# Side-chain changes in a minibinder against a Spirochaetales stress responsive protein

The site on this stress responsive protein from Spirochaetales posed a mixed chemical problem: helices crowded with charged and polar side chains lay beside strands bearing hydrophobic ones. A 79-residue minibinder had to accommodate both. All structures and effects on binding described here came from computational prediction, with nothing measured.

Target sequence: MISHNVFFELKNDSEEAVSKLISECHKYLKPIEGIIYFIAGSMHEEHDRDVNVRDYHVATHVTFRNQEAHDKYQIHPLHNEFAERNKDNWKSVRVFDWLPDYNC

Starting binder: SKERLLSMSEAKEVLAKARKFQKELRKRGINASLVGNIFVVSENMTEKQKKDRLELAKKFGMEPMPGQGKFVRLPFKKN

Modelled complex:
């Protein structure tokens, strides 16, 4: 199982731009086969302790069954179209991939 | 559009090439993140880093995208 998390910092960070990117995640990323769990949303602005990372606007979380599902997702035509449509507003993109520790 | 679903072996080959490209960028101090078939590279590149990125993209058969200079597209399979 692989947990894949992406944090987008936007050049235009208006409420409309944030909402649009989240909508694009649901339209282009969520339907891709091989995803166990998908969620996308905005940074929680009221959580502003020093340990909170706040230099992003939109996050996606994707859980994959295995490496094969991740690899197909990574270069899927829908994912490529998502990137092509949205890349010009990305100031930075950070990716956190990790292995869930489970014995289920 | 001419883009198609890749087989698992094609996907592994493309991603292996992408990993090698990213490692070469890192050697030159250039950070990059792959989203779909596009590398999003660090913005504040020196002139040497900008040149190195273009040379590496050419070496790996990748398309540097003009205008912003921070994107590199992986090639499509079987056009």
């Amino acid at each position: 199982m692989i947990s894949h998390n992406v944090f987008f910092e936007l050049k235009n960070d208006s409420e409309e731009a944030v909402s649009k990117l989240i909508s694009e995640c649901h339209k282009y990323l969520k339907p891709i086969e091989g995803i166990i769990y998908f969620i996308a949303g905005s940074m929680h602005e009221e959580h502003d302790r020093d340990v909170n990372v706040r230099d992003y606007h939109v996050a996606t979380h994707v859980t994959f069954r295995n490496q094969e599902a991740h690899d197909k997702y990574q270069i899927h035509p829908l994912h490529n179209e998502f990137a092509e449509r949205n890349k010009d507003n990305w100031k930075s993109v950070r990716v956190f991939d990790w292995l869930p520790d489970y014995n289920c | 559009s001419k883009e198609r679903l890749l087989s698992m072996s094609e996907a592994k080959e493309v991603l292996a090439k992408a990993r090698k490209f990213q490692k070469e960028l890192r050697k030159r101090g250039i950070n990059a993140s792959l989203v779909g078939n596009i590398f999003v590279v660090s913005e504040n590149m020196t002139e040497k880093q900008k040149k190195d990125r273009l040379e590496l993209a050419k070496k790996f058969g990748m398309e540097p995208m003009p205008g912003q200079g921070k994107f590199v597209r992986l090639p499509f399979k079987k056009n």

Each variant changed two binder residues and was compared with the template, the best design up to that point. Residues belong to the binder unless assigned to the target.

## Glu43Gln and Phe71Glu

With glutamine in place of Glu43 and glutamate in place of Phe71, predicted binding was far weaker. No reliable complex emerged. Glu43 had been peripheral, whereas Phe71, on the third strand, had rested against target Lys87, whose hydrocarbon stem may prefer a nonpolar neighbour.

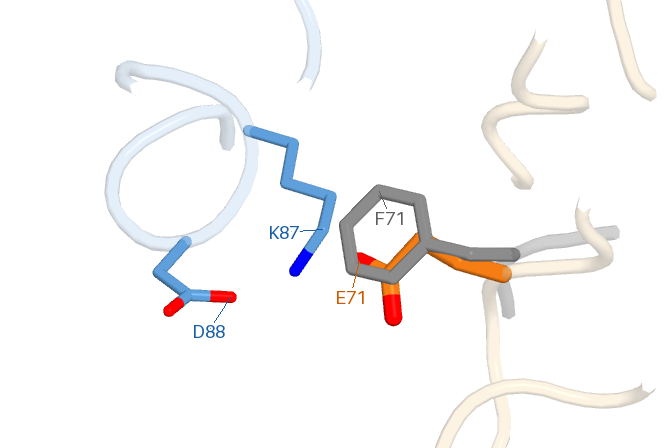
Phe71Glu near target Lys87 and Asp88, with the old side chain gray, the new one orange and target residues blue. Dashes in these pictures mark polar contacts in a single prediction; the text follows the consensus of the predictions, so the two can differ.

## Ala11Phe and Phe71Tyr

Phenylalanine in place of Ala11 and tyrosine in place of Phe71 made the modelled interaction much weaker, leaving its geometry uncertain. Ala11, in the first helix, had touched target Ile75. A ring may have been too bulky there, though tyrosine's added hydroxyl could also have mattered.

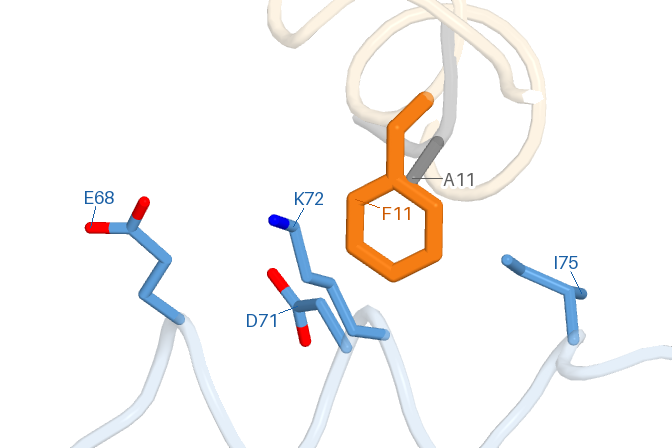
Ala11Phe overlaid on the template's pose, near target Asp71, Lys72 and Ile75.

## Glu3Asn and Met8Ile

Asparagine in place of Glu3 and isoleucine in place of Met8 left predicted binding essentially unchanged, and the template stayed. Asn3 kept a hydrogen bond to target Asn80 and added one to the backbone of target Pro77. Ile8 lay against target Glu68 and Lys72, as methionine had.

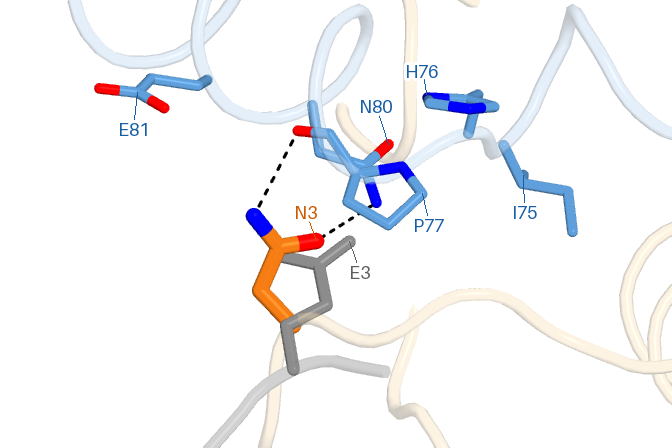
Glu3Asn beside target Pro77 and Asn80.

## Met8Gln and Val14Phe

The modelled interaction got weaker with glutamine in place of Met8 and phenylalanine in place of Val14. Phe14 leaned on target Ile75, but the polar Gln8 lost target Lys72, and the first strand lost contacts with target Gln74 and Val93. The larger ring may have displaced the binder.

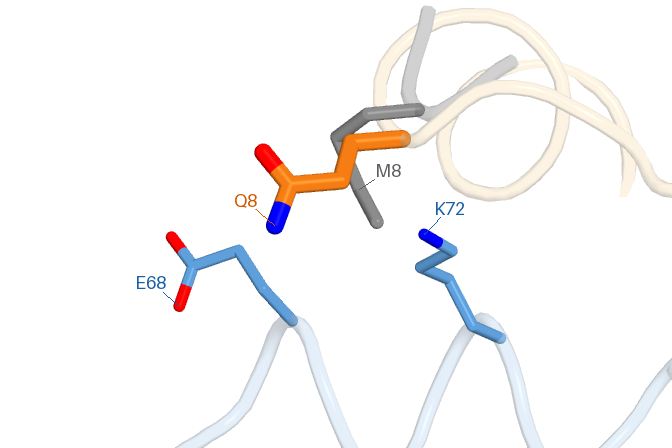
Met8Gln beside target Glu68 and Lys72.

## Gly36Tyr and Ile38Asn

Tyrosine in place of Gly36, with asparagine in place of Ile38, gave far weaker predicted binding. The binder could not be placed with confidence. Gly36's backbone had hydrogen-bonded to target Gln74 and His79, probably leaving little room for a ring. Ile38 had covered target Ala83, Glu84 and Lys87, packing that a smaller amide might not reproduce.

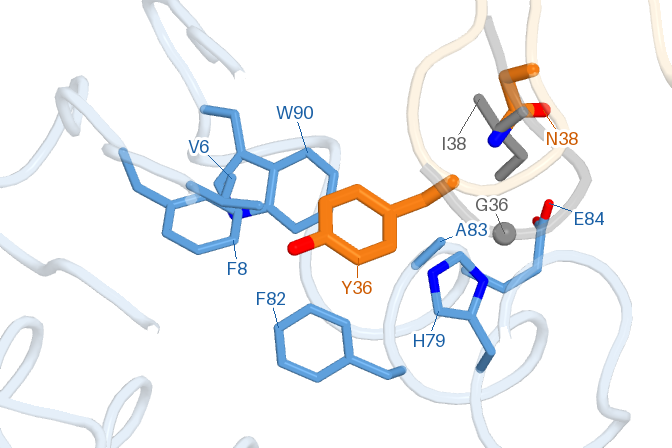
Gly36Tyr and Ile38Asn near target Phe8, His79, Phe82, Ala83 and Trp90.

## Lys70His and Arg73Lys

Predicted binding was weaker with histidine in place of Lys70 and lysine in place of Arg73. Position 70 lost its hydrogen bond to the backbone of target Trp90, and position 73 its salt bridge to target Glu84. Both replacements had shorter reach, but their effects could not be separated.

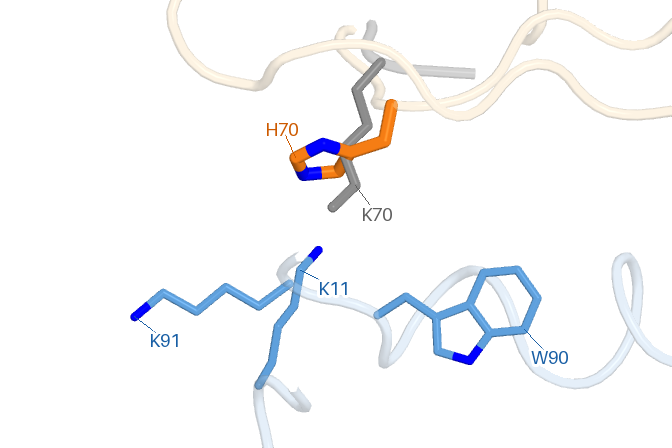
Lys70His near target Lys11, Trp90 and Lys91.

## Gln68His and Lys70Thr

Histidine in place of Gln68 and threonine in place of Lys70 weakened the modelled interaction greatly, and no dependable arrangement remained. In this loop, Gln68 had only grazed the target, while Lys70 had bonded to target Trp90. Those few contacts hardly explained so large a loss.

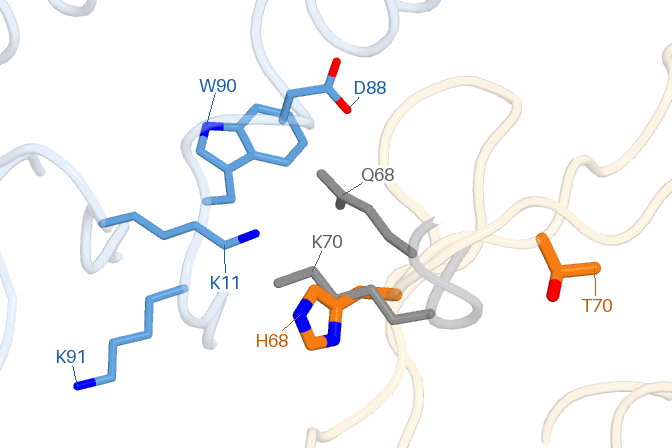
Gln68His and Lys70Thr overlaid on the template's pose, near target Lys11, Asp88 and Trp90.

## Ala11Ile and Phe76Val

With isoleucine in place of Ala11 and valine in place of Phe76, predicted binding was far stronger. This variant became the template. Ile11 reached target Asp71 and Lys72 as well as Ile75, on which the binder's Val14 and Leu15 now also settled. Val76 merely brushed target Asn80, so better filling between the helices was the likelier cause, though it was not isolated.

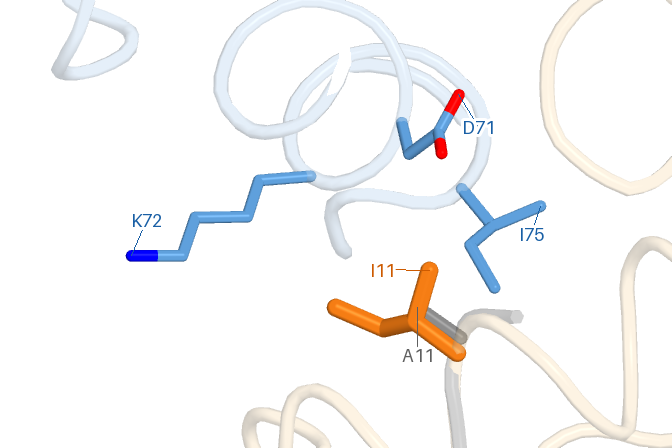
Ala11Ile against target Asp71, Lys72 and Ile75.

## Met65Leu and Arg73Lys

Leucine in place of Met65 and lysine in place of Arg73 made little difference to the modelled interaction, and neither was kept. Leu65 preserved the packing on target Lys87. This time Lys73 held the salt bridge to target Glu84, suggesting that either cation could serve on this template.

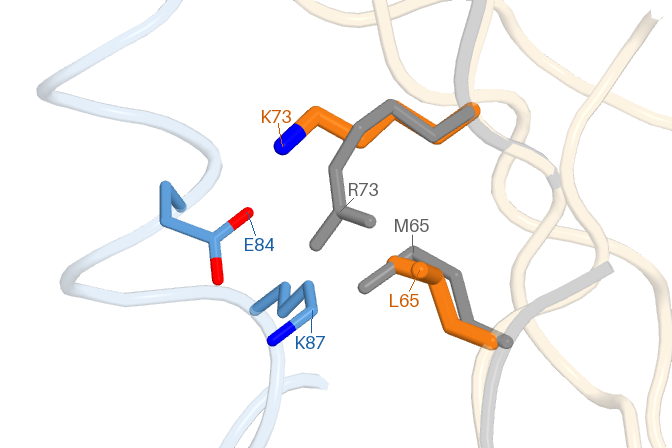
Met65Leu and Arg73Lys beside target Glu84 and Lys87.

## Asn37Met and Phe71Ser

Methionine in place of Asn37 and serine in place of Phe71 left predicted binding much weaker, without a credible docking position. Asn37 had sat against target Asn80, hydrogen-bonding through its backbone. Methionine may have disturbed that loop, or the small serine may have left target Lys87 uncovered.

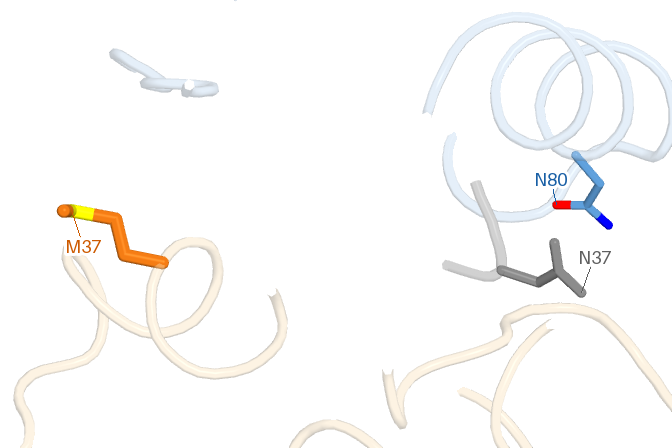
Asn37Met overlaid on the template's pose, beside target Asn80.

## Gln68Glu and Phe71Leu

The modelled interaction got stronger with glutamate in place of Gln68 and leucine in place of Phe71, and both were carried forward. Leu71 kept nonpolar contact with target Lys87, while Glu68 had no lasting partner. Ser42 gained packing on target Ser92 and a hydrogen bond to the backbone of target Val93. Lys70 moved away from the like-charged target Lys11 and gave up its hydrogen bonds to the target backbone, which thus appeared dispensable.

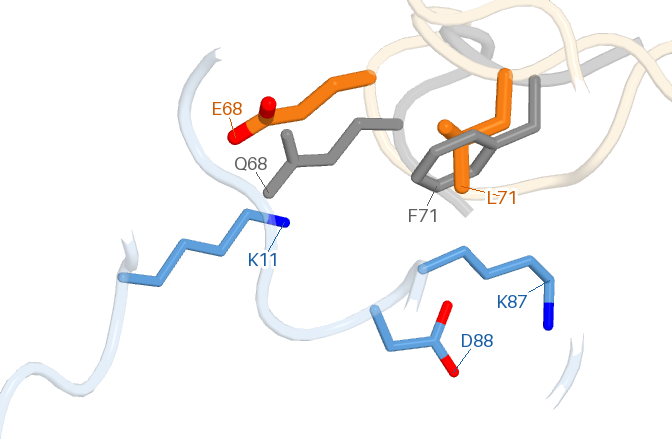
Phe71Leu and Gln68Glu near target Lys11, Lys87 and Asp88.

## Asn37Asp and Gly69Glu

Aspartate in place of Asn37 and glutamate in place of Gly69 gave weaker predicted binding. Asp37 retained both contacts with target Asn80, and position 69 stayed clear of the target, but Glu3 lost target Pro77 and Asn80. Added negative charge may have suited this acid-rich helix poorly.

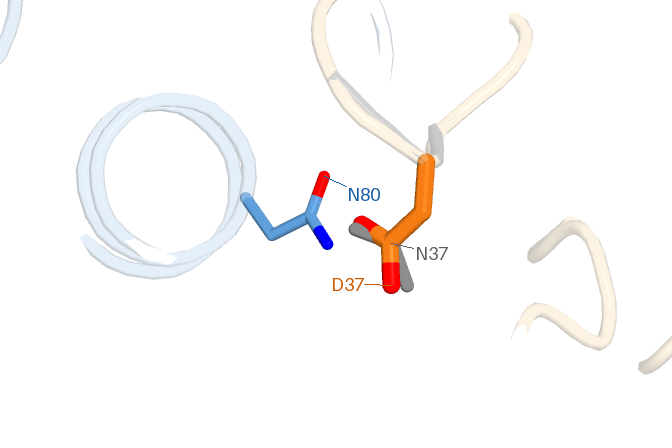
Asn37Asp beside target Asn80.

## Asn37Asp and Glu43Asp

With aspartate in place of both Asn37 and Glu43, the modelled interaction got weaker. Asp43 scarcely reached target Lys91. Asp37 again held target Asn80 while Glu3 let go of it, and Leu15 left target Ile75. The repetition pointed to Asp37, perhaps through repulsion of Glu3.

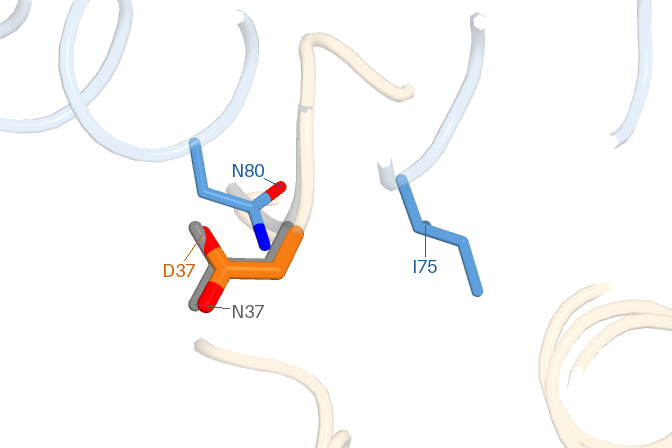
Asn37Asp near target Ile75 and Asn80.

## Val14Ile and Leu34His

Predicted binding became far weaker with isoleucine in place of Val14 and histidine in place of Leu34. Ile14 still met target Ile75. On the first strand, however, His34 lost leucine's packing and backbone hydrogen bond with target Gln74, and Glu3 detached too. A polar ring may have seated this strand badly.

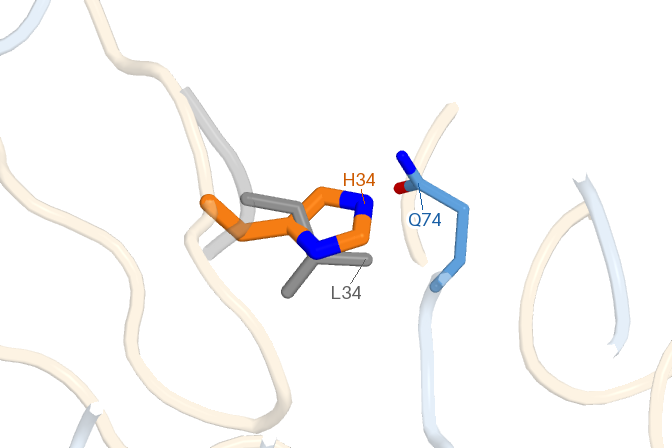
Leu34His beside target Gln74.

## Ser33Glu and Gly69Glu

Glutamate in place of both Ser33 and Gly69 made predicted binding stronger, giving a new template. Glu33 traded serine's hydrogen bond to the backbone of target Val93 for packing on target Val93 and Val95, presumably through its methylene groups. Val35 gained target Phe8 and Val93. Glu69 had no stable contact and had appeared in a poorer variant, making Glu33 the likelier contributor.

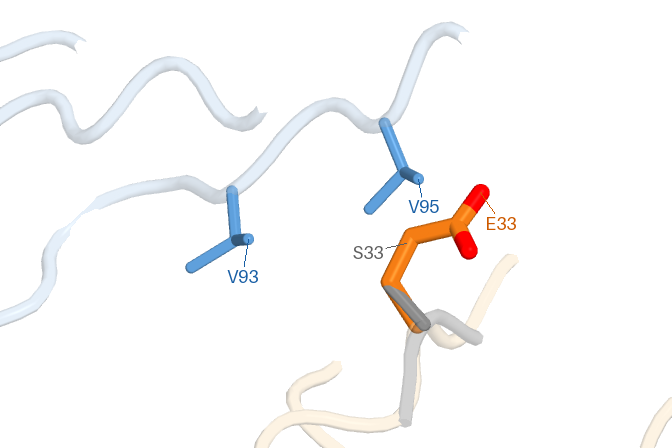
Ser33Glu against target Val93 and Val95.

## Leu34Asn and Val41Thr

Asparagine in place of Leu34 and threonine in place of Val41 made the modelled interaction far weaker. Position 41 had little contact before or after. Asn34, like histidine, lost hold of target Gln74, while Leu15 left target Ile75 and Ser42 left the target strand. Two polar replacements now suggested that position 34 needed hydrophobic bulk.

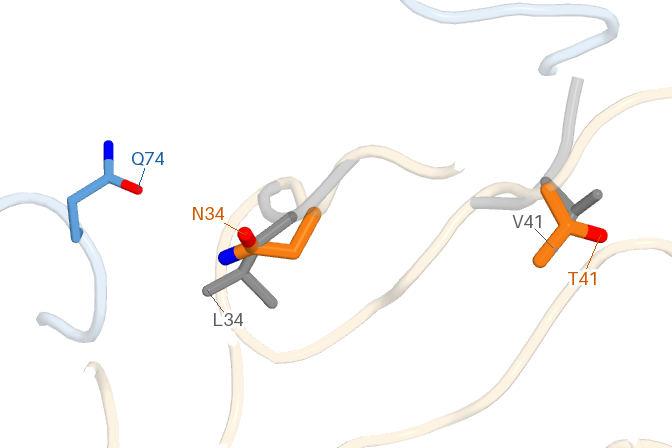
Leu34Asn and Val41Thr, with target Gln74.

## The final design and what the target wants

The best design carried Ile11, Glu33, Glu68, Glu69, Leu71 and Val76. Its predicted binding was far stronger than the starting binder's, with a confidently modelled interface.

Final binder: SKERLLSMSEIKEVLAKARKFQKELRKRGINAELVGNIFVVSENMTEKQKKDRLELAKKFGMEPMPGEEKLVRLPVKKN

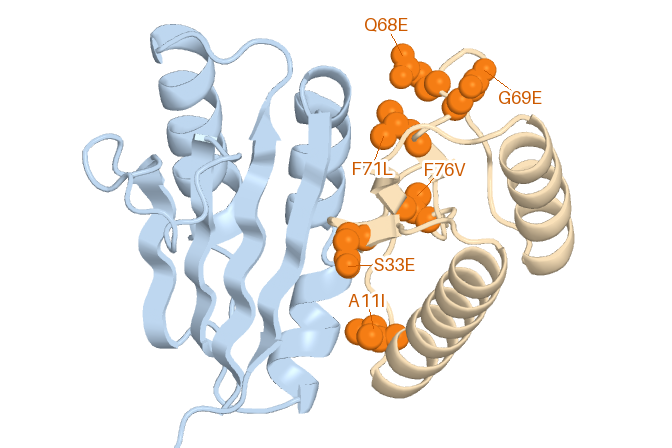
The final complex, with the target pale blue, the binder pale orange and side chains differing from the start as orange spheres.

Although every change was tested in a pair, the predictions favored a consistent pattern of aliphatic packing, even against charged residues. Ile11, Val14 and Leu15 gathered around target Ile75, and methionine or isoleucine at 8 covered target Glu68 and Lys72. Ile38, Leu71 and methionine or leucine at 65 surrounded target Lys87. Val35 and Val40 met target Trp90 and Val93, with the longer Glu33 extending to target Val95.

The predictions also favored keeping Leu34, Gly36 and Asn37, whose backbones bonded to target Gln74, His79 and Asn80, along with Ser42 at the target strand and a cation at 73 facing target Glu84. They argued against aromatic rings at 11, 14 and 36, aspartate or methionine at 37, and polar side chains at 34, 38 and 71.